Engineer: The target is a nuclear transport factor 2 family protein from Nocardioides ochotonae: MAVTPERIRAVVEQYVELIGRGDADEIAGLYADGASLEDPVGREPLTGREQIRKFYANLAGADISTRLFEVRICGNEAVFHFEVATRAGDASYTVAPIDLMSFDEQGRITSMRAFWSQTDMKVS

The starting binder is a nanobody: QVQLQESGGGLVQAGGSLRLSCAVSGITAEDAETYWYRQAPGKQRELVAIILFYDITGYADSAKGRFTISRDNTKNTVYLQMDNLKPEDTAVYYCNAFKDNVEYWGQGTQVTVSS

Backbone model:
């Protein structure tokens, strides 16, 4: 059975919320076991839930807020635009990537590609 | 245990260049977020540049196009290359690292840009 658009939207919303909490285990739990992550697009992709968990562990200790702007869902894929504002110690920076996710029939993320570059980062 | 030591400051003429170094000990710089700040007399300390995990970099508007942050993992050192320096860049420059919810500061290095 194909994954529903409602389920995909729920996972996208959950992903954005979990980024704001910085819980690497919960974020990695959204991914399929053999999933890939390319963030930003152009960097060597990470594969597998353990590498993905380590990537998100870099959010630990930071004060993160997120805001979902827009989601489009077609078939088993979603494209969405959201904002991540981070305060780490005295530093503050914001990126609003556009992500492309693919999903399996169980609603697990099989591929994530985040479109952004350093010119998109606001530093203050 | 963790120490950040800035160096490379000094006096330079407007239009000139300097490279600041932040030697990191006690932690692996590649595993930390590293920031360059500056503070001119009587002004608030301001963020200039950041280098994050996976060599992701960012710059304040005042630094874009003129300053470049980088890291040499073999020397555990973070650099700030400053080109086309202006008198307004005169400040004490501080290195800062953030790892595991702990923030570390260097002592600062003076940069003075003469007109």
């Amino acid at each position: 059975m194909a994954v529903t658009p409602e389920r995909i939207r729920a996972v996208v919303e959950q992903y954005v919320e979990l980024i704001g909490r910085g819980d690497a285990d919960e974020i990695a739990g959204l991914y399929a076991d053999g999933a890939s992550l390319e963030d930003p697009v152009g960097r060597e992709p990470l594969t597998g839930r353990e590498q993905i968990r380590k990537f998100y562990a870099n959010l630990a200790g930071a004060d993160i807020s997120t805001r979902l702007f827009e989601v489009r869902i077609c078939g088993n894929e979603a494209v969405f635009h959201f904002e991540v504002a981070t305060r780490a110690g005295d530093a503050s920076y914001t990126v609003a990537p556009i992500d492309l996710m693919s999903f399996d029939e169980q609603g697990r993320i099989t591929s994530m590609r985040a479109f952004w570059s350093q010119t998109d980062m606001k530093v203050s | 245990q963790v120490q950040l030591q800035e160096s490379g400051g000094g006096l330079v003429q407007a239009g000139g260049s300097l490279r600041l170094s932040c030697a990191v000990s006690g932690i692996t710089a590649e595993d930390a977020e590293t920031y360059w700040y500056r503070q001119a007399p009587g002004k608030q300390r301001e963020l200039v540049a950041i280098i994050l995990f996976y060599d992701i970099t960012g710059y304040a508007d005042s630094a874009k196009g003129r300053f470049t942050i980088s890291r040499d993992n073999t020397k555990n050192t973070v650099y700030l290359q400053m080109d086309n320096l202006k008198p307004e860049d005169t400040a004490v420059y501080y290195c800062n690292a953030f790892k595991d919810n702990v923030e570390y500061w260097g002592q600062g290095t003076q940069v003075t840009v003469s007109s």

Where do they meet?

Analyst: Numbering each chain sequentially, the nanobody's CDR2 loop lies against target Arg43, Phe55, Asn58, Tyr93 and Trp116, while CDR1, CDR3 and part of the framework meet the target's Ala88 to Tyr93 stretch. Every structure and binding verdict here is a computed prediction, not a measurement.

Engineer: Binder Thr57, in CDR2, hydrogen-bonds to target Gln118. Will the target be bound less tightly with isoleucine in place of Thr57?

Analyst: No, about equally tightly, by prediction. Isoleucine rests against target Gln118, as binder Tyr59 now does, perhaps offsetting the lost bond. The starting design remains the parent, the best so far, on which each candidate is built.

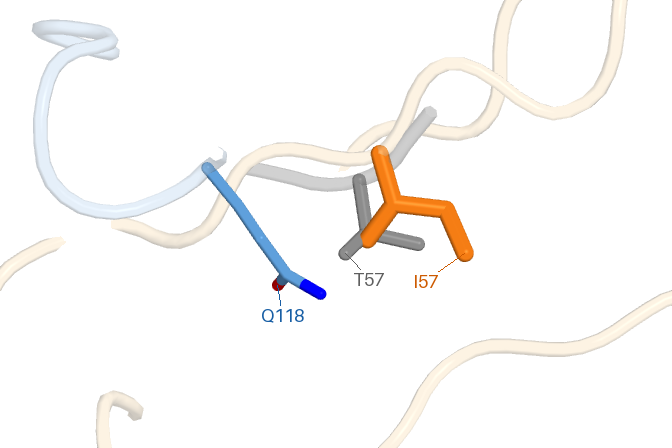
Isoleucine (orange) in place of Thr57 (gray), with target Gln118 in blue. The close-ups each come from a single predicted structure, whose polar contacts are dashed; the text goes by what most predictions agree on, which may be fewer bonds.

Engineer: Binder Tyr54, in CDR2, lies against target Arg43 and Phe55, with a backbone hydrogen bond to that arginine. Real talk, is lysine in place of Tyr54 bad news for binding?

Analyst: Yes, predicted binding suffers badly, and the candidate cannot be placed reliably on the target. Losing the ring and bringing a positive charge near the arginine may both hurt.

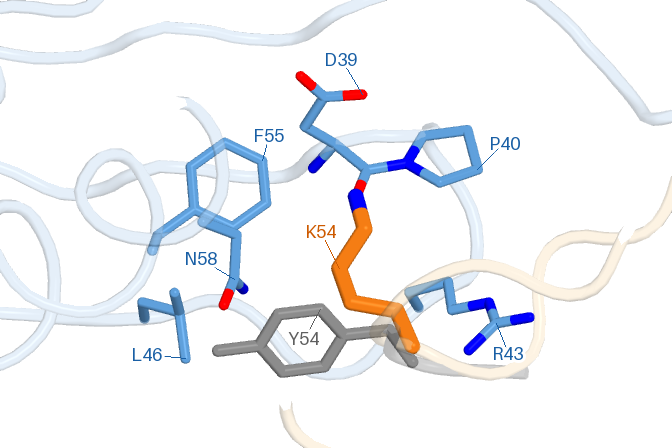
Lysine in place of Tyr54, with target Arg43, Leu46 and Phe55.

Engineer: Take leucine in place of Tyr54, threonine in place of Gly58 and histidine in place of Phe98. In CDR2, Gly58 grazes target Met121 and Val123; in CDR3, Phe98 covers target Gly61, Ala88 and Gly89. How well does this candidate bind?

Analyst: Probably far less well than the parent. The prediction gives no dependable arrangement, so no single replacement can be blamed.

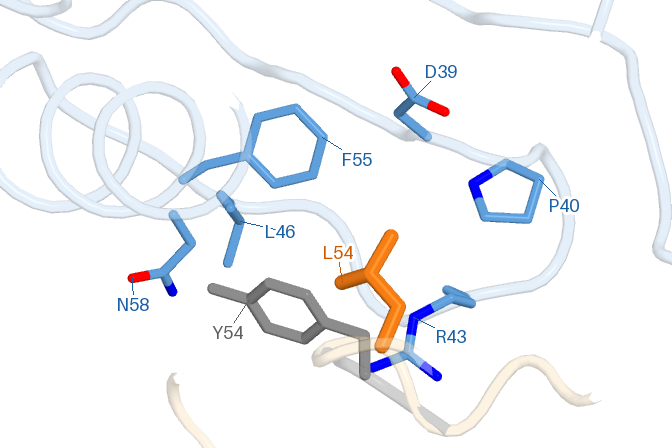
Leucine in place of Tyr54, with target Arg43, Leu46 and Phe55.

Engineer: Binder Phe53, in CDR2, leans on target Asn58. What happens to affinity with leucine in place of Phe53?

Analyst: Predicted affinity falls. Leucine touches the same asparagine, so the contacts don't explain the loss.

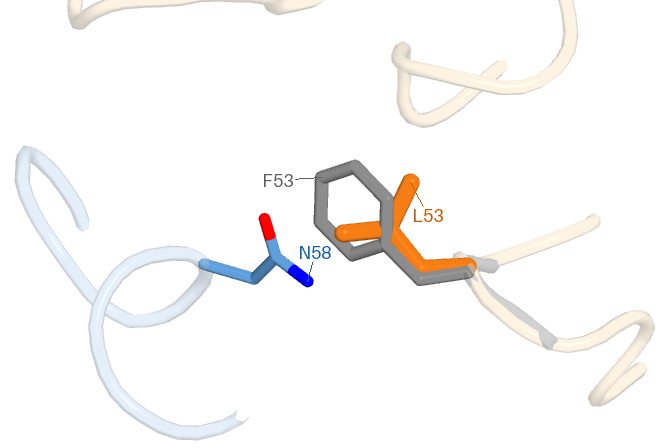
Leucine in place of Phe53, with target Asn58.

Engineer: Binder Glu103, in CDR3, touches target Gly89 and hydrogen-bonds to the backbone of target Asp90, close to its negative charge. Will the target be bound less tightly with glutamine in place of Glu103?

Analyst: No, more tightly, the prediction says. Glutamine keeps the glycine contact, though the backbone bond goes and binder Phe98 leaves target Gly61. Removing repulsion between two acids probably outweighs those losses. This candidate becomes the parent.

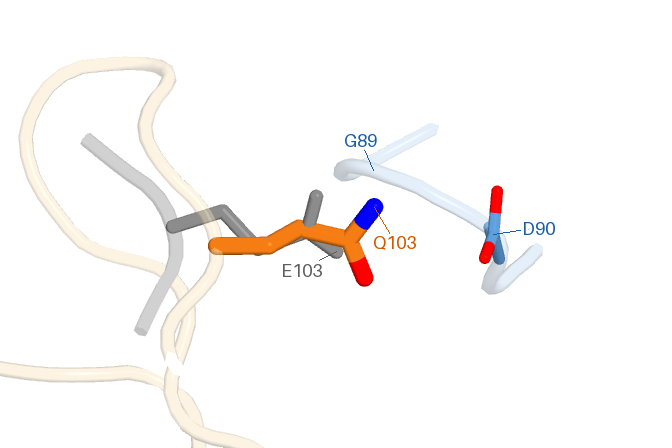
Glutamine in place of Glu103, with target Gly89 and Asp90.

Engineer: Binder Glu33, in CDR1, hydrogen-bonds to target Tyr93. Is aspartate in place of Glu33 bad news?

Analyst: No, good news: predicted binding rises, and the replacement is carried forward. The shorter acid hardly reaches that tyrosine, while binder Tyr54 gains contact with target Leu46. A small shift in seating may be the benefit.

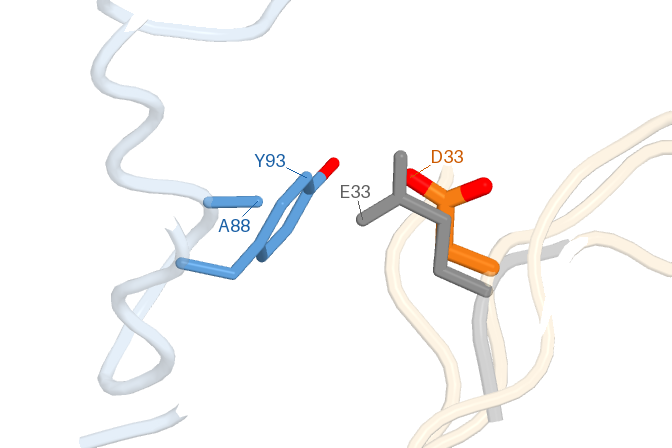
Aspartate in place of Glu33, with target Ala88 and Tyr93.

Engineer: This parent's Thr57 still hydrogen-bonds to target Gln118. With isoleucine in place of Thr57 here, how well does it bind?

Analyst: Probably about as well as before. The modelled isoleucine only brushes target Gln118 and Met121, suggesting the hydrogen bond is worth little. The parent stays.

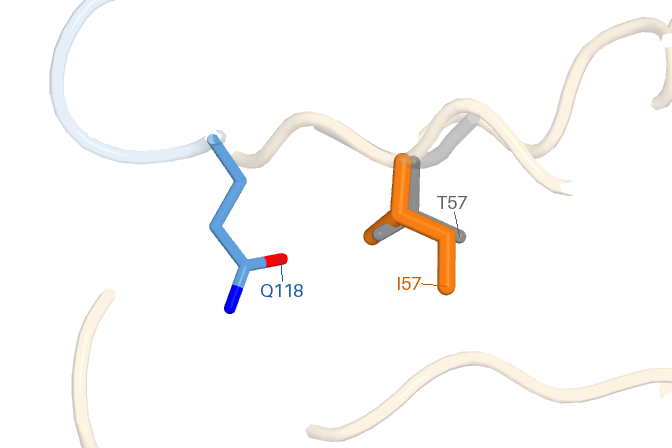
Isoleucine in place of Thr57, with target Gln118.

Engineer: Binder Tyr59, in CDR2, skims target Gln118 and Val123. What happens to affinity with valine in place of Tyr59?

Analyst: Predicted affinity holds about steady. Valine skims the same pair, so this position seems peripheral. The parent keeps tyrosine.

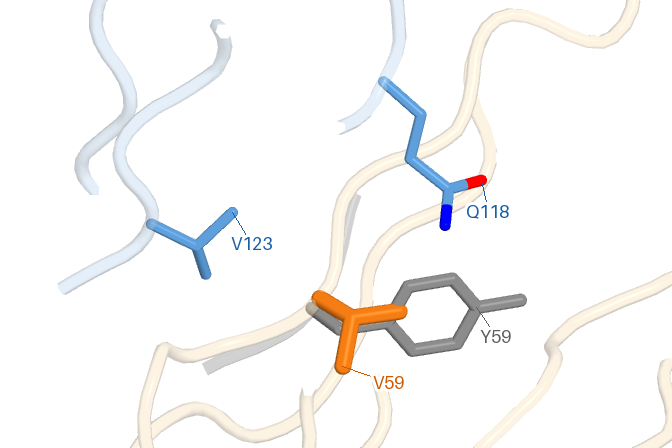
Valine in place of Tyr59, with target Gln118 and Val123.

Engineer: Binder Ile56, in CDR2, sits against target Trp116. Will the target be bound less tightly with tyrosine in place of Ile56?

Analyst: No, about equally tightly in the prediction, so isoleucine stays. Tyrosine reaches target Asp39, Pro40, Phe55 and Trp116, hydrogen-bonding to the aspartate's side chain and backbone. The cost of stripping water from those polar groups may cancel the gain.

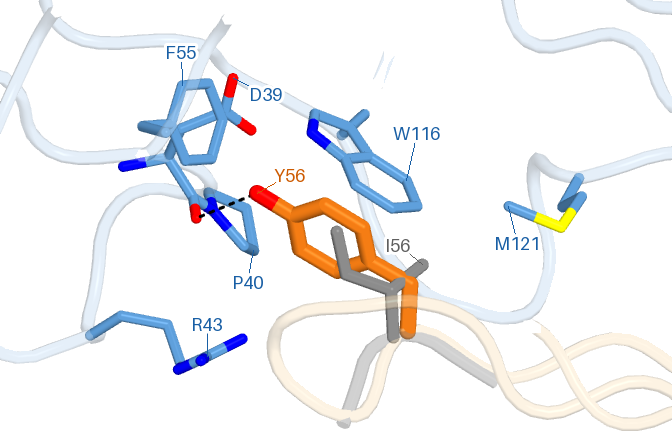
Tyrosine in place of Ile56, with target Asp39, Pro40, Phe55 and Trp116.

Engineer: Consider methionine in place of Tyr35, alanine in place of Ile56 and valine in place of Phe98. In CDR1, Tyr35 touches target Ala91; the isoleucine meets target Trp116, and the phenylalanine's partners include target Ala88 and Gly89. Is that bad news?

Analyst: Yes, predicted binding suffers. Alanine retains the tryptophan contact, but methionine and valine scarcely reach the target. Binder Ile50 loses target Met121, binder Tyr54 trades target Leu46 for Trp116, and binder Asp31 gains a salt bridge to target Lys54. Losing two rings plausibly hurts, though the effects can't be separated.

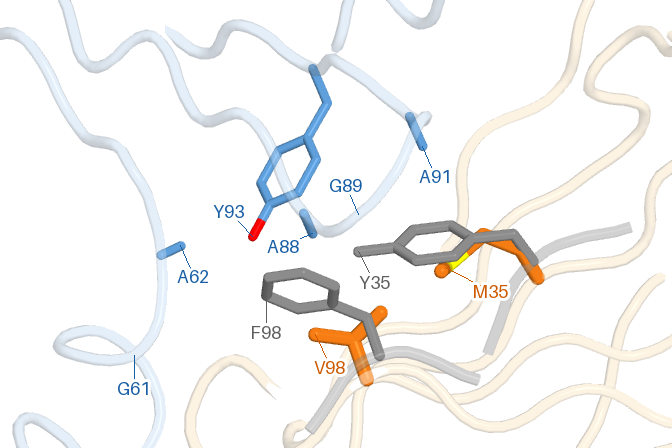
Valine in place of Phe98 and methionine in place of Tyr35, with target Ala88, Gly89 and Ala91.

Engineer: Binder Ile50, in CDR2, nestles among target Tyr93, Met121 and Val123. With tyrosine in place of Ile50, how well does the candidate bind?

Analyst: Probably much less well, and no trustworthy complex is predicted. That hydrophobic patch may lack room for a large ring with a polar tip.

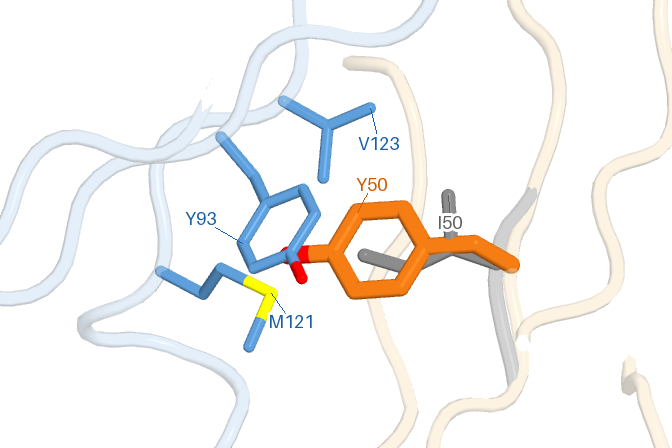
Tyrosine in place of Ile50, overlaid on the parent's pose, with target Tyr93, Met121 and Val123.

Engineer: Now asparagine in place of Asp33, proline in place of Phe53 and isoleucine in place of Thr57. In this parent, the aspartate grazes target Tyr93, the phenylalanine contacts target Phe55, Asn58 and Leu59, and the threonine bonds to target Gln118. What happens to affinity?

Analyst: Predicted affinity rises, making this the parent. Asparagine brushes target Ala88 and Tyr93, proline meets target Asn58, and isoleucine meets target Gln118. Binder Ile50 loses target Met121, but new hydrogen bonds join binder Tyr35 to target Ala88's backbone and binder Gln103 to target Asp90. Those bonds may help, and proline may stiffen CDR2. Isoleucine alone is neutral in earlier parents, but the credit here belongs to the combination.

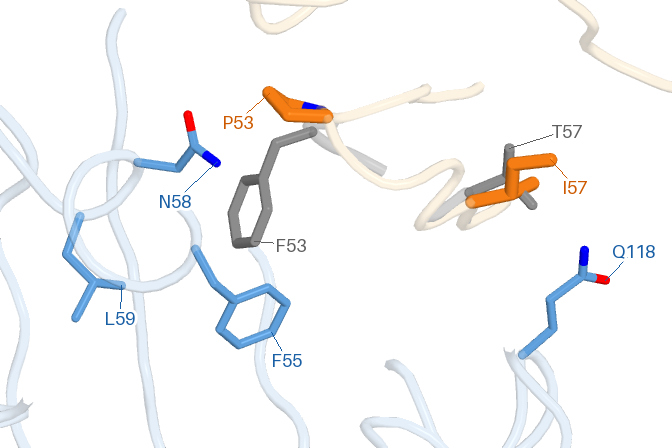
Proline in place of Phe53 and isoleucine in place of Thr57, with target Phe55, Asn58, Leu59 and Gln118.

Engineer: Take tyrosine in place of Leu52, aspartate in place of Tyr54 and valine in place of Ile57, all in CDR2. The outgoing leucine touches target Tyr93, the tyrosine target Arg43, Leu46 and Phe55, and the isoleucine target Gln118. Will the target be bound less tightly?

Analyst: Yes, far less tightly by prediction, with no credible placement. A small acid probably cannot cover the surface that binder Tyr54 does, though the other replacements may contribute.

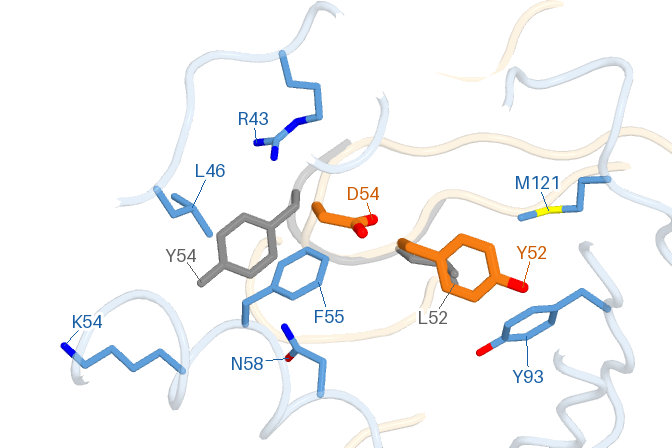
Aspartate in place of Tyr54 and tyrosine in place of Leu52, overlaid on the parent's pose, with target Arg43, Phe55 and Tyr93.

Engineer: Is threonine in place of Tyr54, alone against that same target trio of Arg43, Leu46 and Phe55, bad news?

Analyst: Yes, predicted binding suffers severely. Threonine keeps the backbone bond to target Arg43 and touches target Phe55 and Asn58, but no longer packs against the arginine or leucine. Binder Pro53 also loses target Asn58. Since the backbone bond survives, the tyrosine's broad side chain is likely what matters.

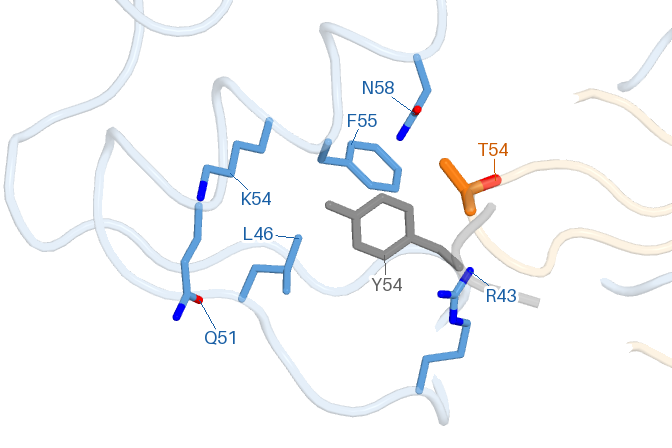
Threonine in place of Tyr54, with target Arg43, Leu46, Phe55 and Asn58.

Engineer: Consider phenylalanine in place of Thr34, threonine in place of Ile57 and glutamate in place of Gln103. In CDR1, Thr34 has no lasting target contact; the isoleucine touches target Gln118, and the glutamine meets target Gly89 and bonds to target Asp90. How well does this candidate bind?

Analyst: Probably less well than the parent. In the model, phenylalanine finds no steady partner and threonine only grazes the target. Glutamate contacts target Gly89 and Asp90 and regains the backbone bond, but puts acid beside acid again. Repulsion fits the earlier single replacement there, though it isn't isolated here.

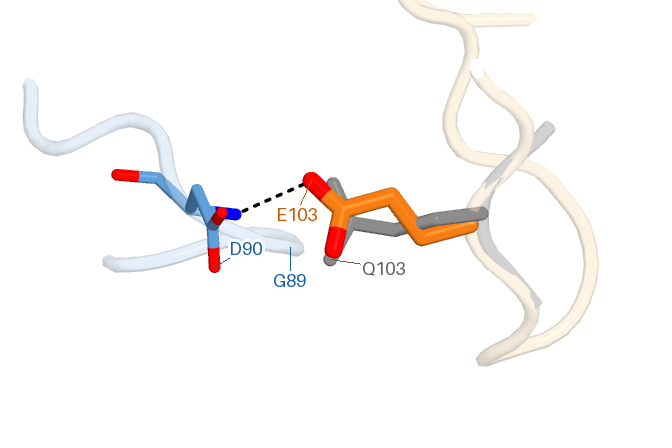
Glutamate in place of Gln103, with target Gly89 and Asp90.

Engineer: Take leucine in place of Ile50, alanine in place of Gly58 and valine in place of Gln103. The isoleucine contacts target Tyr93 and Val123, the glycine skims target Met121 and Val123, and the glutamine bonds to target Asp90. What happens to affinity?

Analyst: Predicted affinity falls. Leucine keeps both partners and alanine meets target Met121, but valine cannot make glutamine's hydrogen bond. Binder Asn96 and Trp105 engage target Asp90 instead, while binder Leu47 loses target Ala91. The missing bond or altered seating could be responsible.

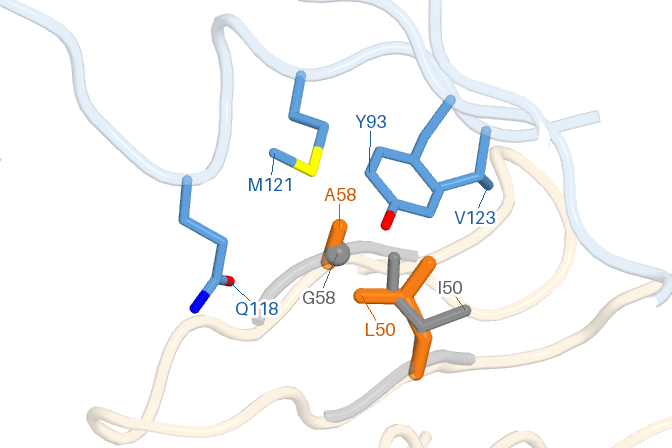
Leucine in place of Ile50 and alanine in place of Gly58, with target Tyr93, Met121 and Val123.

Engineer: Which design comes out best overall?

Analyst: The standing parent, carrying Asn33, Pro53, Ile57 and Gln103, has a confidently modelled interface and is predicted to bind far better than the start: QVQLQESGGGLVQAGGSLRLSCAVSGITAEDANTYWYRQAPGKQRELVAIILPYDIIGYADSAKGRFTISRDNTKNTVYLQMDNLKPEDTAVYYCNAFKDNVQYWGQGTQVTVSS

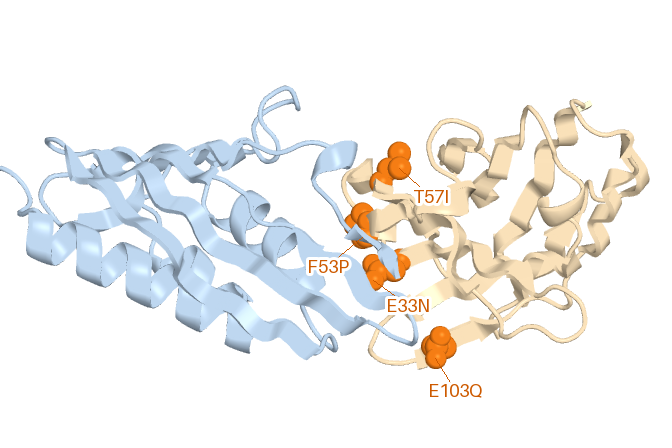
The final complex, with the target pale blue, the binder pale orange and side chains that differ from the start as orange spheres.

Engineer: So what does this target want from a binder?

Analyst: The predictions favor tyrosine at binder position 54, spread across target Arg43, Leu46 and Phe55; every candidate lacking it fares far worse. They favor a compact hydrophobic residue like binder Ile50 against target Tyr93 and Val123, flanked by binder Leu47 and Leu52.

Around target Ala88 to Ala91, they appear to favor the rings of binder Tyr35 and Phe98, although neither is replaced alone. Binder position 103 does best with neutral, polar glutamine beside target Asp90. From the framework, binder Arg45 forms a salt bridge with that aspartate, and binder Tyr37 bonds to target Ala91's backbone.

Elsewhere in the binder, aspartate beats glutamate at 33, and Asn33, Pro53 and Ile57 are favored as a set, while 56, 57 and 59 tolerate the single replacements tried. The predictions argue against giving up binder Tyr54, a bulky ring at 50, leucine at 53 and a negative charge at 103, even one that makes a hydrogen bond.